# Substitutions in a nanobody against a phage TMhelix containing protein

## The starting design

The target is a TMhelix containing protein from unclassified Caudoviricetes, and the sequence used may be only one domain of it.

Target sequence: MRTLVFITLLLNLTFQPHVVASTLTEDCKVRAETAKVLKMAYDKGLPKSQFLLVYQGSDEWNRSVRDIIHAIYRGDTDNVTASQLYDAVYSICLN

The binder is a nanobody (VHH) of 118 residues, numbered sequentially along the chain.

Starting design: QVQLVESGGGLVQAGGSLRLSCAASGSIDSLNSVGWYRQAPGKERELVAAIQIGNGRTYYADSVKGRFTISRDNAKNTVYLQMNSLKPEDTAVYYCAALDKDTVEEYWGQGTQVTVSS

This is the structural model for those sequences.
Amino acid sequence: MRTLVFITLLLNLTFQPHVVASTLTEDCKVRAETAKVLKMAYDKGLPKSQFLLVYQGSDEWNRSVRDIIHAIYRGDTDNVTASQLYDAVYSICLN
Amino acid sequence: QVQLVESGGGLVQAGGSLRLSCAASGSIDSLNSVGWYRQAPGKERELVAAIQIGNGRTYYADSVKGRFTISRDNAKNTVYLQMNSLKPEDTAVYYCAALDKDTVEEYWGQGTQVTVSS
Repeated sequence: MRTLVFITLLLNLTFQPHVVASTLTEDCKVRAETAKVLKMAYDKGLPKSQFLLVYQGSDEWNRSVRDIIHAIYRGDTDNVTASQLYDAVYSICLN
Repeated sequence: QVQLVESGGGLVQAGGSLRLSCAASGSIDSLNSVGWYRQAPGKERELVAAIQIGNGRTYYADSVKGRFTISRDNAKNTVYLQMNSLKPEDTAVYYCAALDKDTVEEYWGQGTQVTVSS
């Protein structure tokens, strides 16, 4: 819980209005999984430019992913694990 | 570990069409993303199109928007690149590449040649 609140404040994440529960749950899992993968890539030393190309679209999804990429690569998540980032993003998305 | 095999390349006249296939040796649901890259002689490799496996969202380079379409067939563990209205400047070796969502390993195919004659 403290780690979740801390990550939320550091990342300055925003969430979308509530949708149907089954659709919302799947969307939030995809968002959390994407954040986890990006964090793992960062921890492994992969360069930021390698991922920004895939997420260049102007829609809310791609903007939110690019925000996560930038936060990870400026070091905001250096004190959390990829699994903790998953949990934080998933929880923020559901609320 | 996943192996990727490209097919569908060849010679085609300008204005023609080709469909490239990228067959994965395992389930594509284990991948975060699959992309098609191309490299023309004397040029750097560039991302042409990509699909995010978890949500099906696609990306296209400006040079191919409206002409190329990336898609997936989960039953065949295959990602396709439909290339329409081909131009001589599309001539390149095309590679599929993927990122494993569990290990973050990059997988690359061997490439397939596409040649568009004027």

Nothing here is measured: the structures are models, and every statement about binding is a prediction drawn from them.

The nanobody sits on a largely helical surface. In CDR1, N32 rests on target V37 and hydrogen bonds to target Y55. In CDR2, A50 meets target V54, while Q52 lies against target Y55 and hydrogen bonds to W61 and the backbone of V54. Binder R57 forms a salt bridge with target D59 and leans on W61, binder Y59 rests on target Q56, and framework L47 touches target L53.

In CDR3, L99 contacts target F51, V104 fits against target V37, M40 and A41, and E106 hydrogen bonds to target Q50. Binder D102 lies near the similarly charged target E33.

## Trial 1: Q to Y at position 52

Incorporating Y at position 52 is predicted to reduce affinity sharply. In the starting design, this CDR2 glutamine hydrogen bonds to target W61 and the V54 backbone, but the variant has no reliable bound pose. A rigid aromatic ring probably cannot put a polar group where the slender amide does.

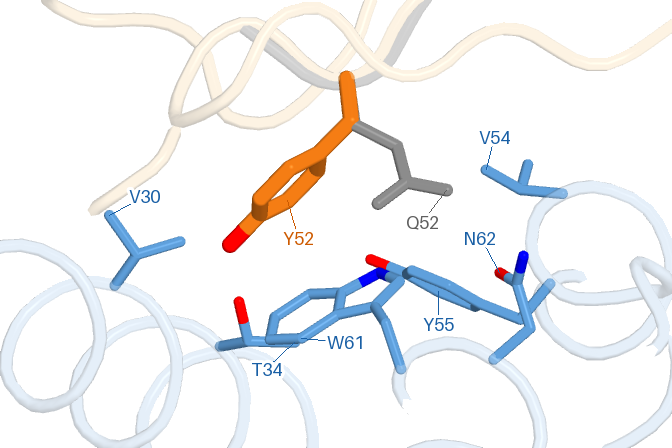
Q to Y at position 52, laid onto the earlier pose near target V54, Y55 and W61, with the old side chain gray, the new one orange and target residues blue. Dashes in these pictures mark polar contacts in a single prediction; a bond that most other predictions lack is treated as absent in the text.

## Trial 2: L to R at position 99

As a result of changing L to R at position 99, predicted affinity decreases steeply. The CDR3 leucine lies against target F51, whereas the arginine variant cannot be placed with confidence. A long, charged side chain is likely a poor replacement at this compact hydrophobic contact.

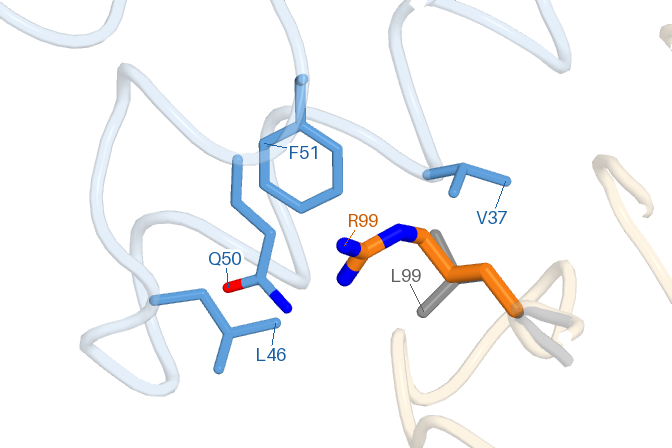
L to R at position 99, overlaid on the earlier pose near target L46, Q50 and F51.

## Trial 3: N to D at position 55

With N to D at position 55, modelled binding goes down a long way. This CDR2 asparagine only grazes target V30 and W61, yet its replacement leaves the pose uncertain. Aspartate is similar in size, so the cost may lie in bringing a charge beside nonpolar groups.

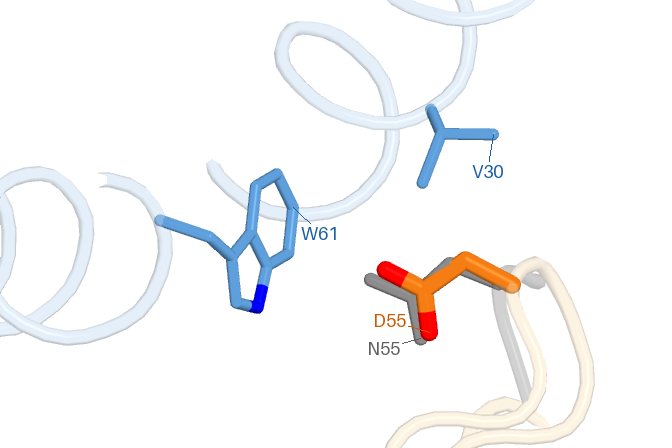
N to D at position 55, overlaid on the earlier pose near target V30 and W61.

## Trial 4: Y to W at position 59

For Y to W at position 59, the prediction is much weaker binding. The CDR2 tyrosine rests on target Q56, and no dependable complex emerges with tryptophan. Aromatic character alone seems insufficient, perhaps because the wider ring fits badly or lacks the hydroxyl.

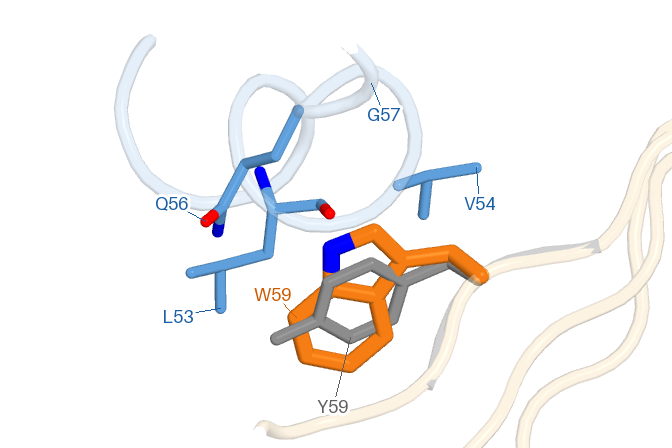
Y to W at position 59, overlaid on the earlier pose near target L53, V54 and Q56.

## Trial 5: E to D at position 105

After E to D at position 105, predicted affinity is about the same. The CDR3 glutamate only brushes target K44, while the shorter aspartate forms a salt bridge with it. Such a pair may gain little if it must compete with water. The substitution is not kept.

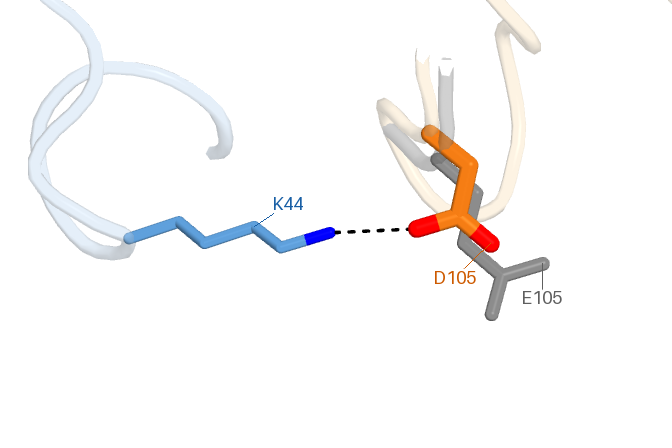
E to D at position 105, with target K44.

## Trial 6: S to A at position 33

Where S is changed to A at position 33, predicted affinity climbs. The CDR1 serine has no steady target contact, and alanine lightly touches target V54. Elsewhere, binder K101 gains a salt bridge with target E33. Removing the hydroxyl may suit the nonpolar neighbor and let the loops settle differently. This variant becomes the best design so far, and A33 is carried forward.

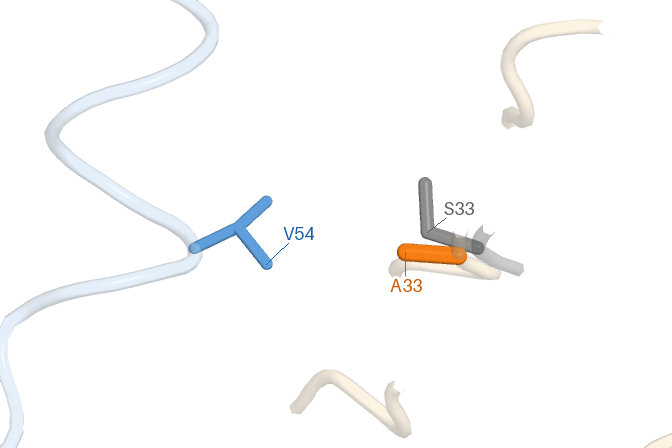
S to A at position 33, with target V54.

## Trial 7: Y to R at position 59

Incorporating R at position 59 is expected to reduce affinity greatly relative to the best design so far. Tyrosine still rests on target Q56, but arginine yields no trustworthy pose. Since tryptophan also fares poorly, the site seems to favor tyrosine's particular shape over other large side chains.

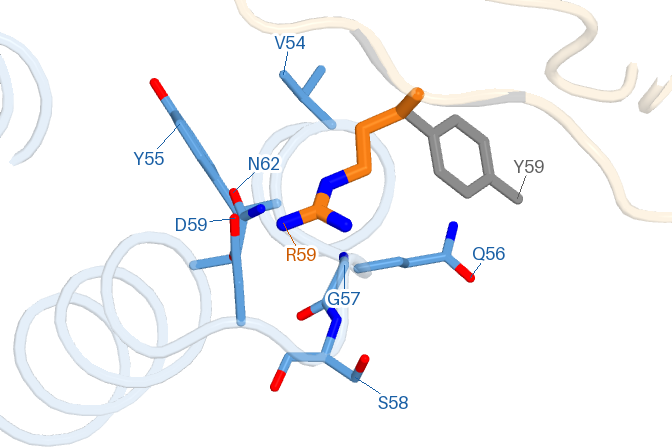
Y to R at position 59, overlaid on the earlier pose near target V54, Q56 and D59.

## Trial 8: D to S at position 29

As a result of changing D to S at position 29, computed affinity decreases sharply. This CDR1 aspartate makes no lasting contact with the target, yet the serine variant lacks a convincing pose. The contacts do not explain the result, though an effect on loop shape is possible.

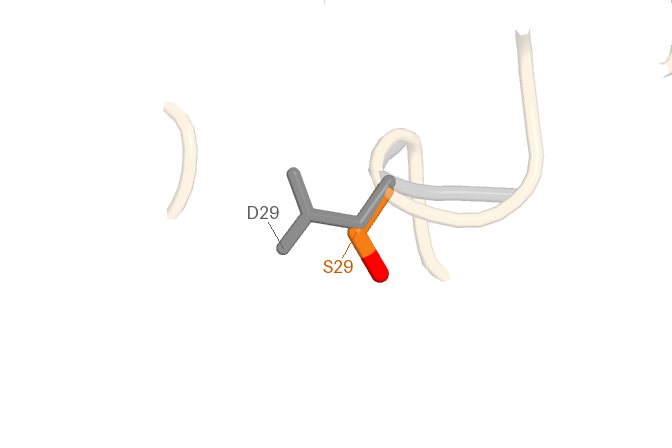
D to S at position 29, overlaid on the earlier pose, with no target residue close enough to be drawn.

## Trial 9: T to G at position 103

With T to G at position 103, predicted binding drops far. The backbone of this CDR3 threonine hydrogen bonds to target K44, while the glycine variant has no well-defined placement. Glycine could make the same bond, so the loss may reflect a loop that is too flexible without the branched side chain.

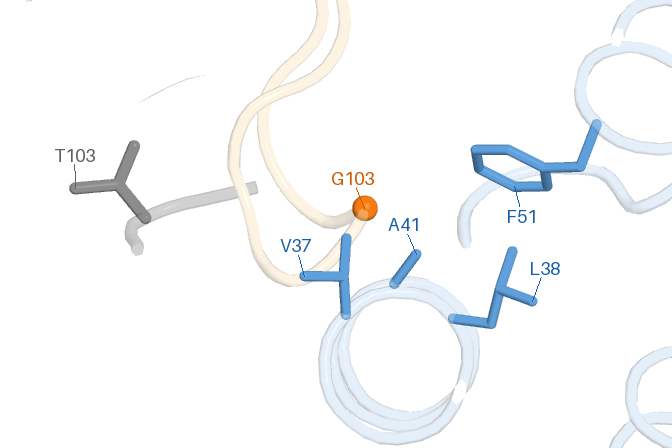
T to G at position 103, overlaid on the earlier pose near target V37, A41 and F51.

## Trial 10: K to S at position 101

For K to S at position 101, the model calls for much weaker binding. The CDR3 lysine lies along target E33 and forms a salt bridge with it; with serine, the pose is unresolved. Serine has neither the reach nor the charge, which suggests that this pairing helps anchor the loop.

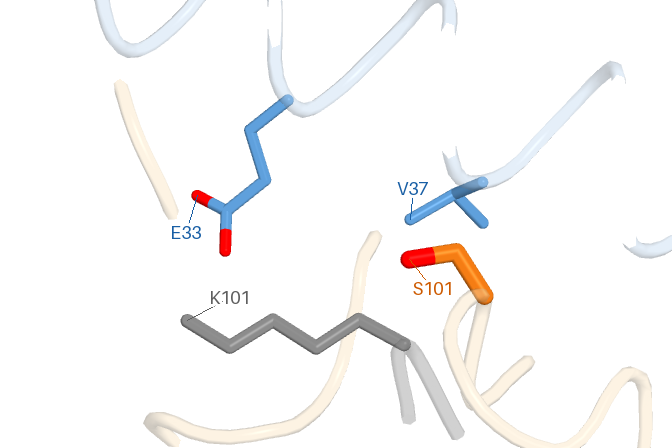
K to S at position 101, overlaid on the earlier pose near target E33 and V37.

## Trial 11: L to F at position 99

After L to F at position 99, predicted affinity is far lower. Leucine's contact with target F51 gives way to an uncertain complex, even though phenylalanine is also hydrophobic. Taken with the arginine result, this suggests a space suited to leucine's size and shape.

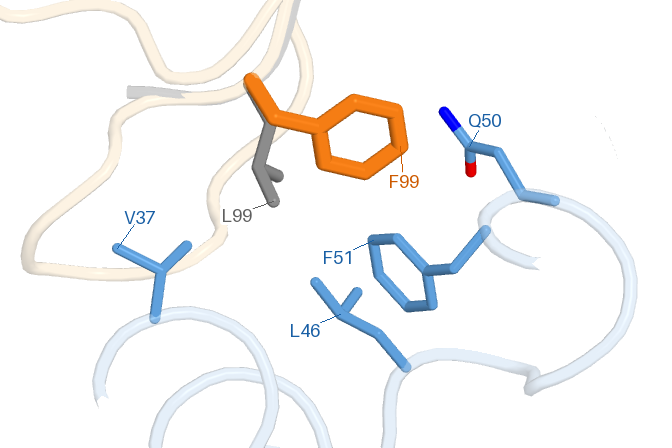
L to F at position 99, overlaid on the earlier pose near target V37, L46 and F51.

## Trial 12: N to W at position 55

Where N is changed to W at position 55, modelled affinity falls steeply. In the best design so far, the asparagine sits against target W61, but the tryptophan variant finds no secure pose. Added bulk, like added charge, appears unwelcome, pointing to a small neutral residue here.

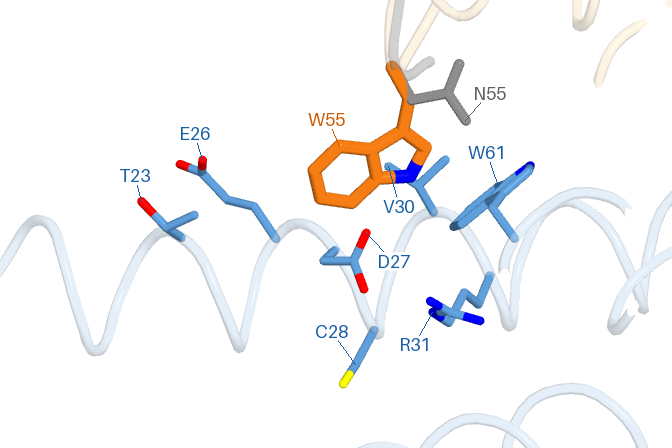
N to W at position 55, overlaid on the earlier pose near target D27, V30 and W61.

## Trial 13: Q to L at position 52

Incorporating L at position 52 is predicted to cut affinity severely. The glutamine now lies against target Y55 and hydrogen bonds to W61 and N62, while the leucine variant cannot be docked reliably. Leucine is comparable in size but has no polar tip, which implicates the amide.

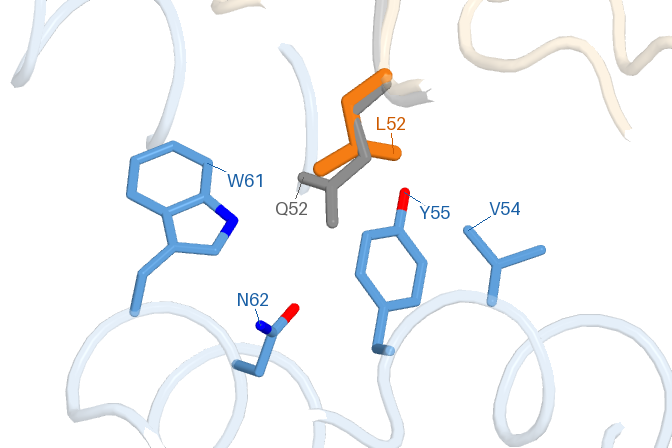
Q to L at position 52, overlaid on the earlier pose near target Y55, W61 and N62.

## Trial 14: Y to W at position 59

As a result of changing Y to W at position 59, this time with A33 present, predicted affinity again decreases greatly. Tyrosine's contact with target Q56 is replaced by no dependable pose. The apparent mismatch of the larger ring therefore persists in both backgrounds.

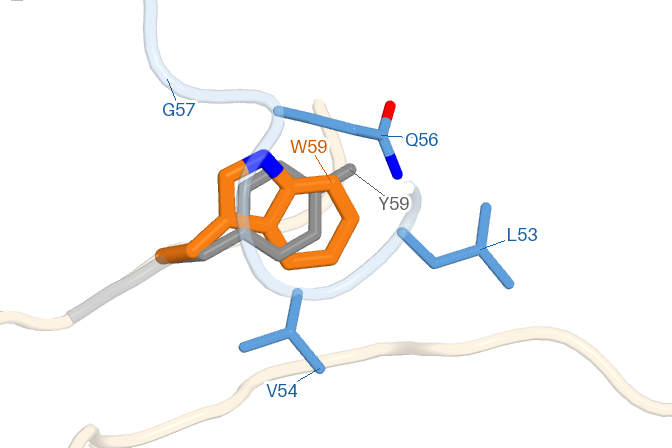
Y to W at position 59, overlaid on the earlier pose near target V54, Q56 and G57.

## Trial 15: Q to P at position 52

With Q to P at position 52, expected binding goes down sharply, and the placement is again doubtful. Proline cannot supply glutamine's hydrogen bonds to target W61 and N62, and it may distort CDR2. The feature that tyrosine, leucine and proline all lack is a flexible amide side chain.

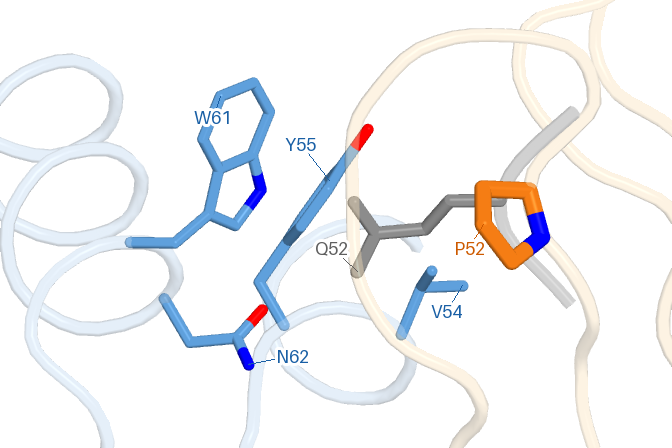
Q to P at position 52, overlaid on the earlier pose near target V54, Y55 and W61.

## Trial 16: N to F at position 32

For N to F at position 32, the prediction is much stronger binding. The CDR1 asparagine touches target V37 and hydrogen bonds to Y55; phenylalanine gives up that bond and lies across target T34 and V37. Its ring probably covers this part of the helix more effectively.

Neighboring contacts shift too. Binder Q52 gains hydrogen bonds to target T34 and Y55, losing its bond to N62 and its packing against Y55. Binder Y59 reaches target L53, and binder K101 keeps its salt bridge to target E33 without lying against it. The substitution is kept.

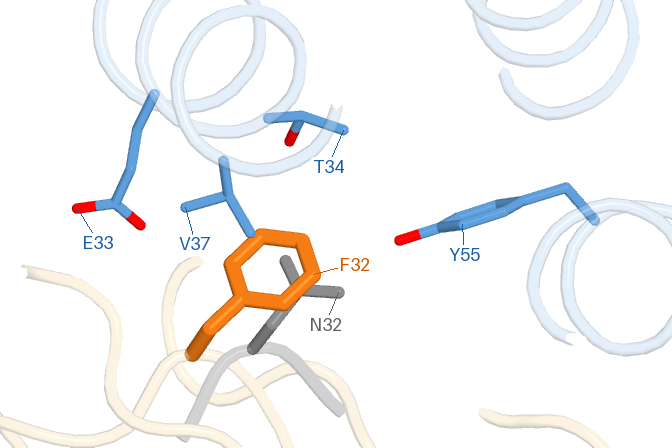
N to F at position 32, with target E33, T34, V37 and Y55.

## The final design

The best design overall combines S to A at position 33 with N to F at position 32. It is predicted to bind far better than the starting design, with a confidently modelled interface.

Final design: QVQLVESGGGLVQAGGSLRLSCAASGSIDSLFAVGWYRQAPGKERELVAAIQIGNGRTYYADSVKGRFTISRDNAKNTVYLQMNSLKPEDTAVYYCAALDKDTVEEYWGQGTQVTVSS

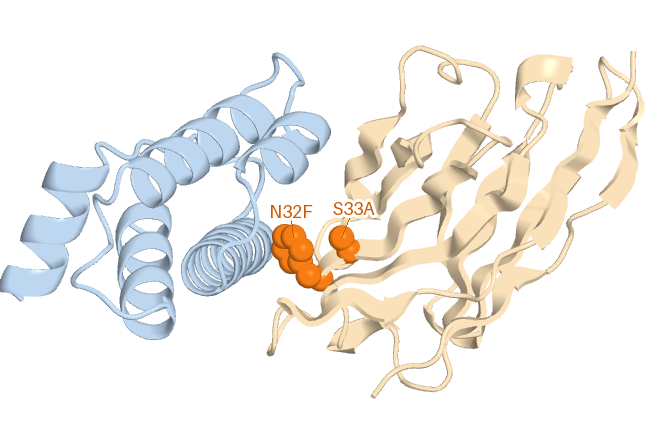
The whole final complex, with the target pale blue, the binder pale orange and the side chains that differ from the start as orange spheres.

## What this target wants from a binder

In CDR1, the predictions favor an aromatic ring at position 32 over target T34 and V37, with a small nonpolar residue at 33. In CDR2, they favor glutamine at 52 to bond with target T34 and Y55, a small neutral residue at 55 beside target V30, and tyrosine at 59 against target L53, V54 and Q56. In CDR3, they favor lysine at 101 opposite target E33, and threonine at 103, whose backbone bonds to target K44.

Other contacts persist but are not tested by substitution: binder L47 with target L53, binder R57 with target D59 and W61, and binder V104 with target M40 and A41.

The predictions disfavor losing the amide at binder position 52, adding bulk or negative charge at 55, tryptophan or arginine at 59, serine at 101 and glycine at 103. They also favor keeping binder D29 and L99, although neither is among the final design's main contacts. A new salt bridge from position 105 brings no clear predicted gain.